# Mutations in a minibinder against the putative N-acetyltransferase YjcF

A phenylalanine, set beside two leucines in a loop, was the most distinctive residue of the site studied on YjcF, a putative N-acetyltransferase from Bacteroidota. Elsewhere the site presented arginines, histidines and a pair of adjacent acidic residues. Every structure and binding effect described here was predicted by computation, and none was measured.

Target sequence: MKVISEHFNPQLQKTIQLGIPETTDEWNAYYNIRYEVLRKPWNQPASSVHVEDDDTAIHFCLSNNNEIIGVCRLHYNSATEGQIRFLAIKKEWQHHQLGDILLSHAEELCVQHQATFLFLQARDNAVPFYLRNGYQVIEKTHLLFGKIQHFSMRKSLQV

Starting binder, 84 residues: MVDRLVREFQRARNLEEADRVMQQFYGLNDAELVEVLHRVVRFVRKVGDYDLYRLLERFIRRIAPSQPQEFQDHLLIELVGDSQ

Backbone model:
Amino acid sequence: MKVISEHFNPQLQKTIQLGIPETTDEWNAYYNIRYEVLRKPWNQPASSVHVEDDDTAIHFCLSNNNEIIGVCRLHYNSATEGQIRFLAIKKEWQHHQLGDILLSHAEELCVQHQATFLFLQARDNAVPFYLRNGYQVIEKTHLLFGKIQHFSMRKSLQV
Amino acid sequence: MVDRLVREFQRARNLEEADRVMQQFYGLNDAELVEVLHRVVRFVRKVGDYDLYRLLERFIRRIAPSQPQEFQDHLLIELVGDSQ
């Protein structure tokens, strides 16, 4: 993994690395988190973890002791708007503010790119996480798998 | 038919022309619709036009509920988004 930064988490008493997957095993673990967190609980196949535009997106992850534990993707919808997709933390690592690290990095990349907004489609139960990070709900959008209500959310990154 | 629609969308001079091309997408079968939408989404992201991107994203969200659940989910996963 190409390490970008390290973050000490006092609750876990662990050092968490933010970085980019490099090896085949790291990439397999990266996509397996999409499956385990976003697909498996809804009886969706492992093949649904990949999308066509993954090849051109920006990927990053969290690790601890060489274990990938969280993932996120960023792409740009326009010159002014970035979008994250597939932000996910391994179940046993959730609720320790690790998602904040991924989100903060996505925001930093957008600022470096001169994008003025960071956009996402949040699952219903994740809306409080994004609200606490300064995102605003724009609208109720789609129902994934017939069950998971989504809301579009956005944060202004200028200033 | 797909190639023609993609070229017409790419040559659209304004949002009204782009929308008129997208109205023809309703005549496509599932495979054609997915292919057309992937290609025009890729084009719009490359151009970087926010208004055009929003027009296209709204179109996708409009047609998805009228589709069978498996295809609806496919369109939403490929083209719209989902995050925990």

In the starting model, binder helix 3 faced target Glu52, Asp53 and His75, while helix 4 reached target Asn77, Glu81 and Glu139. Helix 5 lay against target His142, Leu144 and Phe145, and the binder's C-terminal tail formed backbone hydrogen bonds with target Phe86, Leu87, Gln121 and Arg123. Each mutant was compared with its parent, the best design up to that point, and its mutations were carried forward only if it improved on that parent.

## 1. Leu76 to Arg

With binder Leu76 changed to Arg, the predicted interaction was severely undermined. The leucine, in helix 5, had rested against target His142 and Leu144, whereas the mutant could not be placed reliably on the target. A long, charged side chain was probably a poor substitute in this largely nonpolar contact.

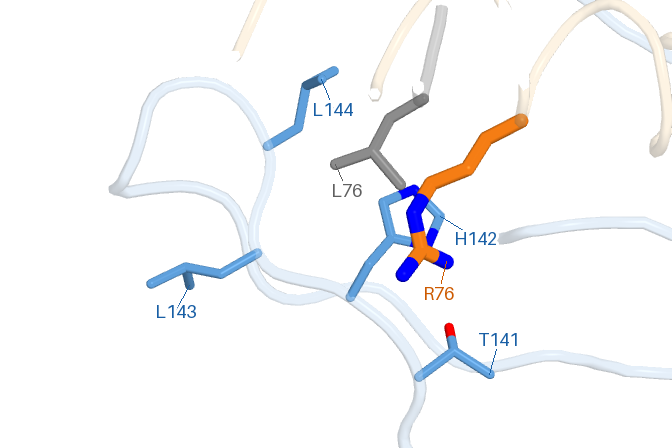
Leu76 to Arg, overlaid on the parent's pose near target His142 and Leu144, with the old side chain gray, the new one orange and target residues blue. In every panel, a dashed line is a polar contact in that particular model; the text counts only contacts that most of the models share.

## 2. His38 to Arg, Val80 to Ile, Ser83 to Thr and Gln84 to Phe

This mutant was predicted to bind better, and it became the parent. In the binder's tail, Thr83 kept the serine's backbone pairing and added packing against target Arg85, Leu120 and Tyr130. Phe84 gave up the glutamine's contacts with target Ala88 and Ile89 but settled against target Leu87, Ala126 and Phe129, a hydrophobic patch suited to an aromatic ring.

Binder Ile80 reproduced the valine's contacts with target Gln83 and Gln121, while Arg38 still touched target Glu52 without the histidine's hydrogen bond. Binder Asp82 gained a salt bridge to target Arg85 and lost a hydrogen bond to target His150. Fuller packing by the tail was a plausible explanation, although no single mutation could be credited.

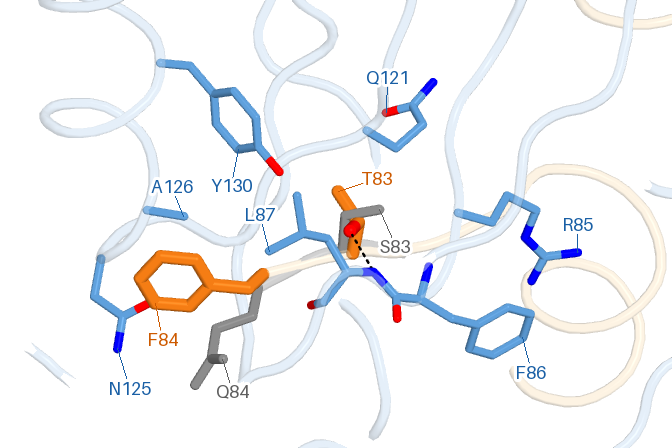
Ser83 to Thr and Gln84 to Phe, among target Arg85, Leu87, Ala126 and Tyr130.

## 3. Met1 to Arg

Applied to the parent, Met1 to Arg strongly disfavored predicted binding. Neither residue at the binder's N-terminus made lasting contact with the target. Elsewhere, binder Arg45 and Tyr53 lost interactions with target Asn77, Tyr50 left target Ser78, and Arg45 approached the like charge of target Arg85. How the mutation led to these shifts was unclear.

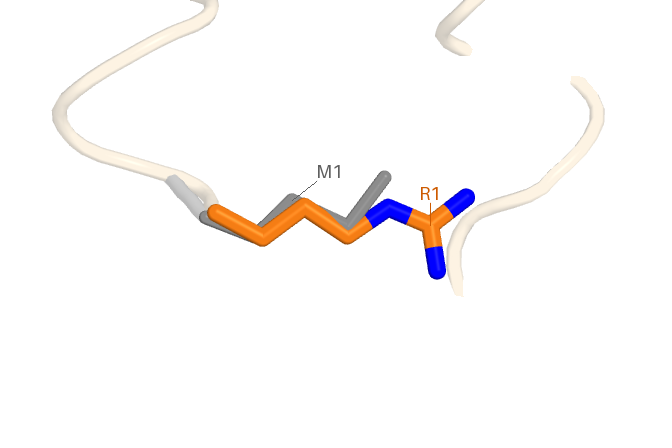
Met1 to Arg, with the old binder overlaid on the new pose and no target residue near enough to draw.

## 4. Asp73 to Leu

Modeling suggested that Asp73 to Leu greatly loosened binding, and it yielded no dependable pose. The aspartate, in binder helix 5, had lain against target Leu144 and Phe145 and hydrogen-bonded to the backbone of the latter. Leucine matched these hydrophobic neighbors but could not supply that bond, which may have anchored the helix to the loop.

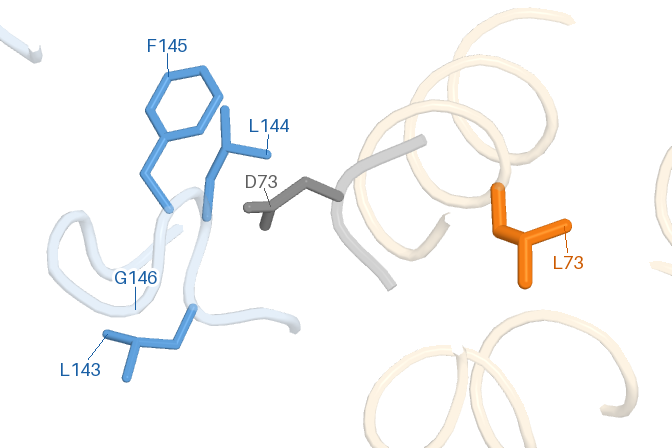
Asp73 to Leu, overlaid on the parent's pose beside target Leu144, Phe145 and Gly146.

## 5. Tyr50 to Glu, Ile80 to Thr, Gly81 to Trp and Phe84 to Tyr

Of the parent and this mutant, the parent was by far the better predicted binder, and the mutant's placement was uncertain. Glu50 introduced a negative charge where the binder's tyrosine had touched target Ser78 and Glu81. Thr80 and Tyr84 added hydroxyls to nonpolar side chains, and Trp81 added great bulk where glycine had bonded through its backbone to target His142. Any of these could have contributed.

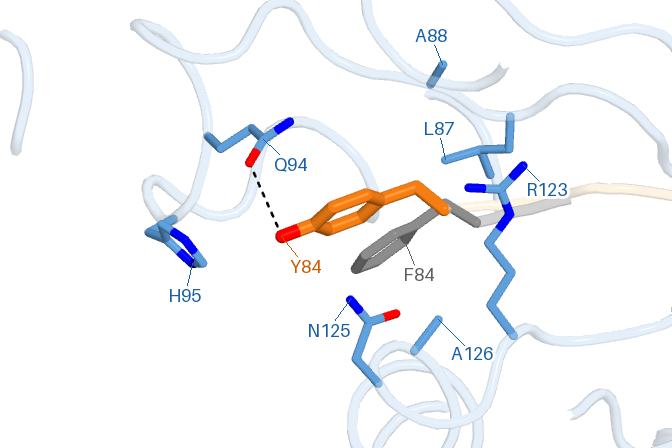
Phe84 to Tyr, shown with target residues including Leu87, Ala88, Arg123 and Ala126.

## 6. Val41 to Arg

Owing to Val41 to Arg, the modeled interaction was reinforced, and the mutation was retained. The valine in binder helix 3 had made no sustained target contact, but arginine reached both target Glu52 and Asp53 and formed salt bridges with them. These apparently outweighed its proximity to target Arg85 and the loss of a bridge between binder Arg54 and target Glu81.

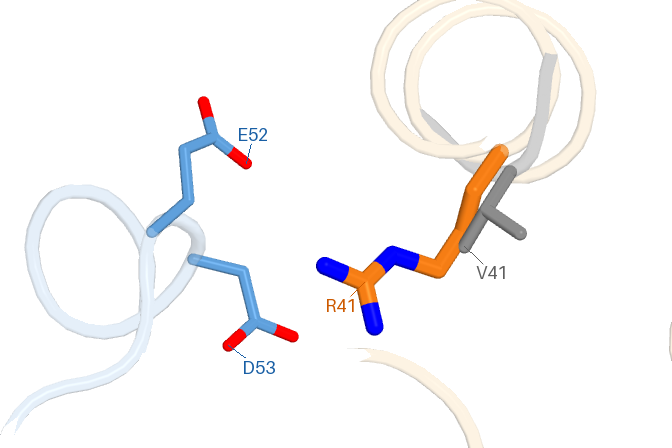
Val41 to Arg, beside target Glu52 and Asp53.

## 7. Ile80 to Thr

The Ile80 to Thr mutant was expected to bind far worse. Threonine kept the backbone hydrogen bond to target Gln83 but lost the packing against target Gln121, and binder Gly48 lost its backbone bond to target Ala79. Since threonine is branched like isoleucine, the cost probably arose from its polarity or smaller size.

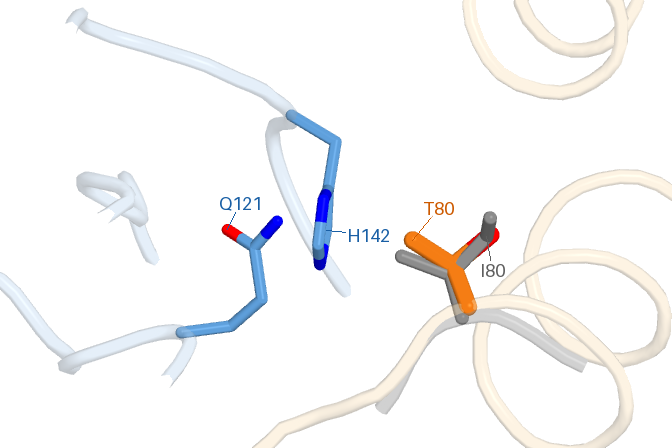
Ile80 to Thr, next to target Gln121 and His142.

## 8. Leu76 to Asp

Introduced into the parent, Leu76 to Asp weighed heavily against predicted binding, leaving no credible pose. The binder had now tolerated neither a positive nor a negative charge here. This suggested that the contact with target His142 and Leu144 depended on leucine's nonpolar surface.

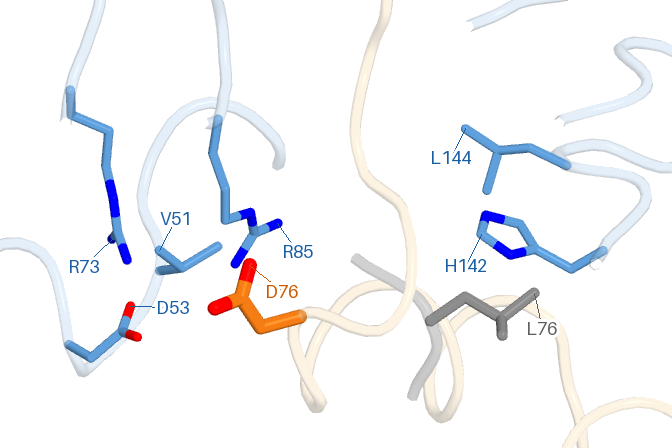
Leu76 to Asp, overlaid on the parent's pose with target residues including Arg85, His142 and Leu144.

## 9. Arg61 to Asn, Ile77 to Val, Asp82 to Ala and Phe84 to Leu

The calculations indicated that these four mutations together greatly weakened binding, and no trustworthy complex emerged. In the parent, binder Arg61 had paired with target Glu139, and Ile77 had pressed against target Arg39, Leu144 and Phe145. Binder Asp82 had bridged target Arg39 and Arg85, while Phe84 had covered the patch around target Phe129. The mutant removed two charges and shrank two hydrophobic side chains, and their effects could not be separated.

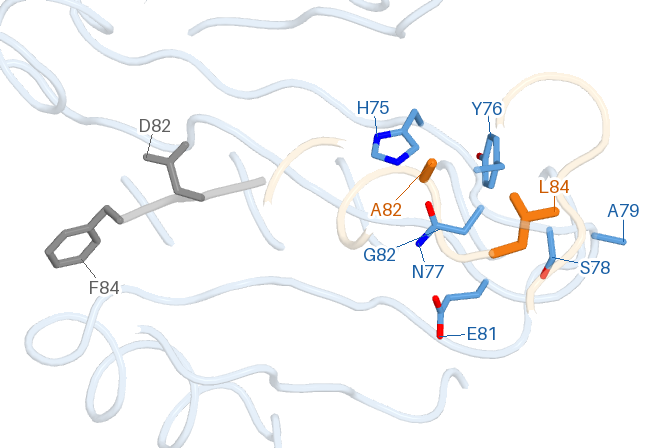
Phe84 to Leu and Asp82 to Ala, overlaid on the parent's pose, with target residues including His75, Asn77 and Glu81.

## 10. Ser66 to Arg

Between the parent and the Ser66 to Arg mutant, the better predicted binder was the mutant, which became the new parent. This position in binder helix 4 had no persistent target contact with either side chain, so the contacts did not explain the gain.

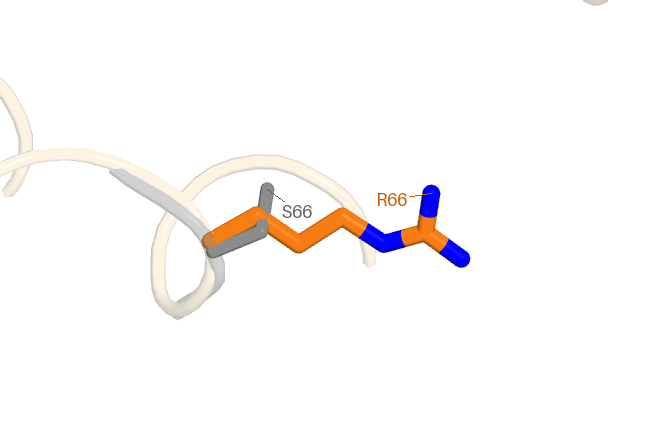
Ser66 to Arg, with no target residue close enough to be shown.

## 11. Met22 to Leu

After Met22 to Leu, the predicted interaction was essentially undisturbed. Neither residue in binder helix 2 engaged the target consistently, and exchanging hydrophobic side chains of similar size was a conservative step. Methionine was kept.

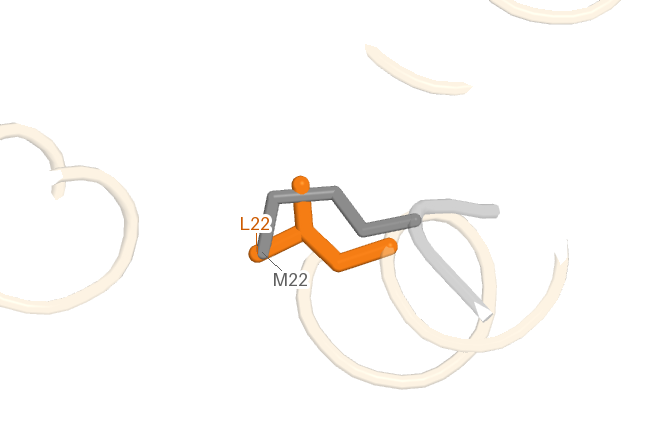
Met22 to Leu, with no target residue within drawing range.

## 12. Arg41 to Ile

The Arg41 to Ile mutant was predicted to bind much more weakly. The parent's arginine had lain against target Asp53 and formed a salt bridge with it, whereas isoleucine, like the original valine, made no stable contact. Both comparisons suggested that this binder position needed length and positive charge to engage the acidic patch.

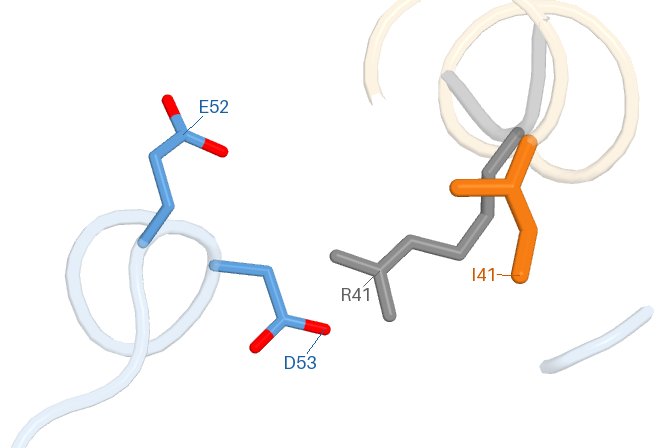
Arg41 to Ile, opposite target Glu52 and Asp53.

## 13. Gln23 to Arg and Arg45 to Gln

Applied together, Gln23 to Arg and Arg45 to Gln disfavored predicted binding. Binder position 23 stayed out of regular contact with the target. In helix 3, Arg45 had formed a salt bridge with target Asp53 and a hydrogen bond with target His75, both of which glutamine only grazed. That loss seemed the likelier cause, though two residues had changed.

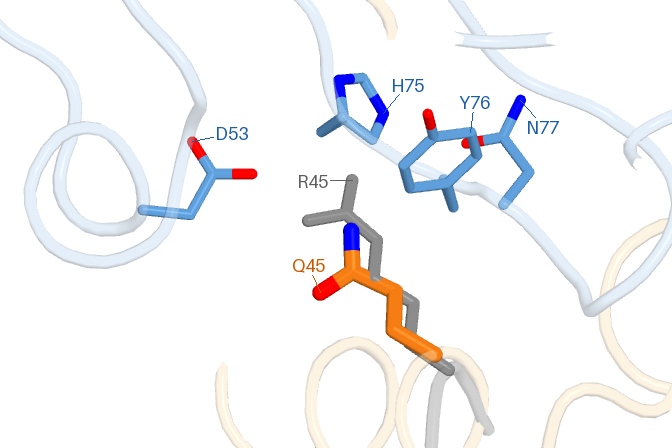
Arg45 to Gln, near target Asp53, His75, Tyr76 and Asn77.

## 14. Ile80 to Gln

The modeled complex suggested that Ile80 to Gln loosened binding, though less drastically than threonine had. Again the backbone bond to target Gln83 survived while packing against target Gln121 disappeared. Two polar residues of different length had thus lost the same contact, implying a preference for a branched, nonpolar side chain.

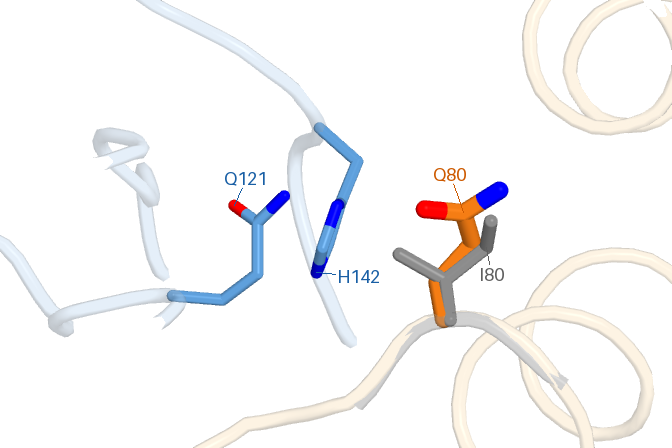
Ile80 to Gln, alongside target Gln121 and His142.

## 15. Gly81 to Leu

Of the parent and the Gly81 to Leu mutant, the predictions strongly preferred the parent, and the mutant's pose was left unresolved. Glycine sat where binder helix 5 gave way to the tail, its backbone bonded to target His142. A side chain may have crowded the target or restricted the backbone, consistent with the earlier mutant containing Trp81.

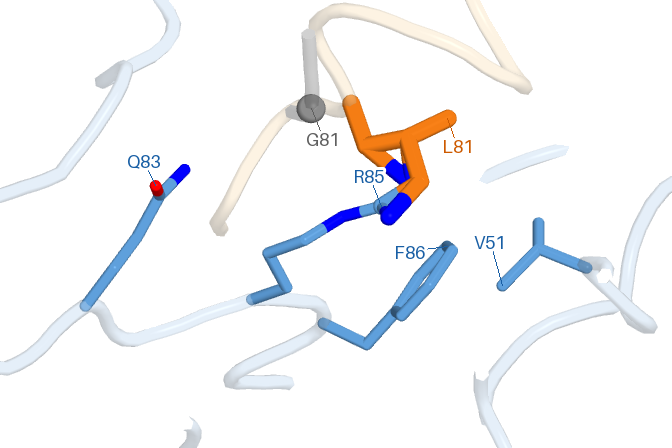
Gly81 to Leu, with target Val51, Gln83, Arg85 and Phe86.

## 16. Arg45 to Gln

With Arg45 to Gln alone, the computed interaction was undermined, so the mutation at position 23 was not needed to explain the earlier decline. Glutamine again only brushed target Asp53 and His75. In both mutants, binder Arg41 took up a hydrogen bond to target His75 and neared the like charge of target Arg73, apparently without making up for the lost salt bridge.

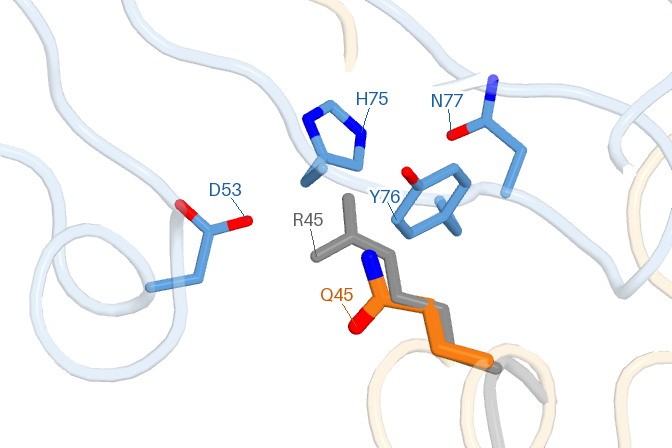
Arg45 to Gln as a single mutation, facing target Asp53, His75, Tyr76 and Asn77.

## 17. Arg61 to Leu and Leu79 to Phe

This mutant was predicted to bind better, and both mutations were kept. In binder helix 4, Leu61 surrendered the arginine's salt bridge to target Glu139 and only skimmed target Thr141 and His142. Position 79, in helix 5, made no lasting target contact before or after. Binder Arg41 no longer sat close to target Arg85, which may have eased repulsion, but the gain was not clearly explained or attributable to either mutation.

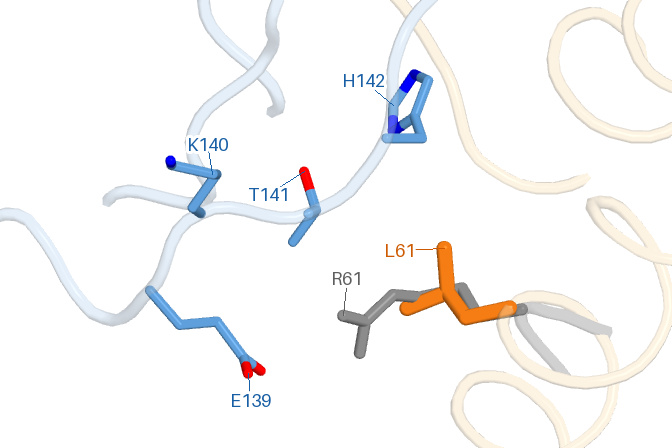
Arg61 to Leu, near target Glu139, Thr141 and His142.

## The best design and the preferences of the site

The mutant from section 17 was the best overall, with a confidently modeled interface and far better predicted binding than the starting design. It carried eight new residues: Arg38, Arg41, Leu61, Arg66, Phe79, Ile80, Thr83 and Phe84.

Final sequence: MVDRLVREFQRARNLEEADRVMQQFYGLNDAELVEVLRRVRRFVRKVGDYDLYRLLERFILRIAPRQPQEFQDHLLIEFIGDTF

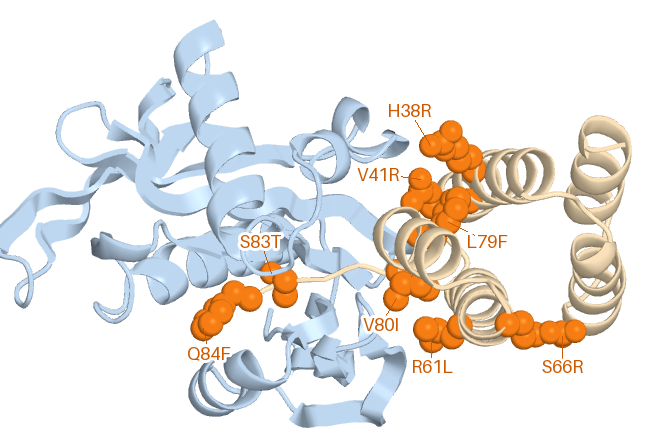
The final complex, with the target pale blue, the binder pale orange and side chains differing from the start as orange spheres.

On helix 3, the predictions favored long, positive side chains facing target Glu52 and Asp53. Single mutations supported arginine at binder positions 41 and 45, and Arg42 supplied a further salt bridge. On helix 4, binder Tyr50 and Tyr53 met target Ser78 and Asn77. Binder Arg54 and Arg58 paired with target Glu139 in the final model, which did without Arg61.

Along helix 5, the predictions favored nonpolar Leu76 against target His142 and Leu144, and Ile80 against target Gln121. They also favored Asp73, able to hydrogen-bond to the backbone of target Phe145, and glycine at binder position 81. In the tail, Asp82 sat among target Arg39, Arg85 and Arg123, Thr83 packed against target Leu120 and Tyr130, and Phe84 covered target Leu87, Ala126 and Phe129, although these three were never tested singly.

The changes to avoid, according to the predictions, were neutral replacements for binder Arg41 or Arg45, a hydrophobic residue at 73, charge at 76, polarity at 80 and bulk at 81. Arginine at position 1 was also disfavored and at 66 favored, showing that positions outside the interface could not be assumed neutral.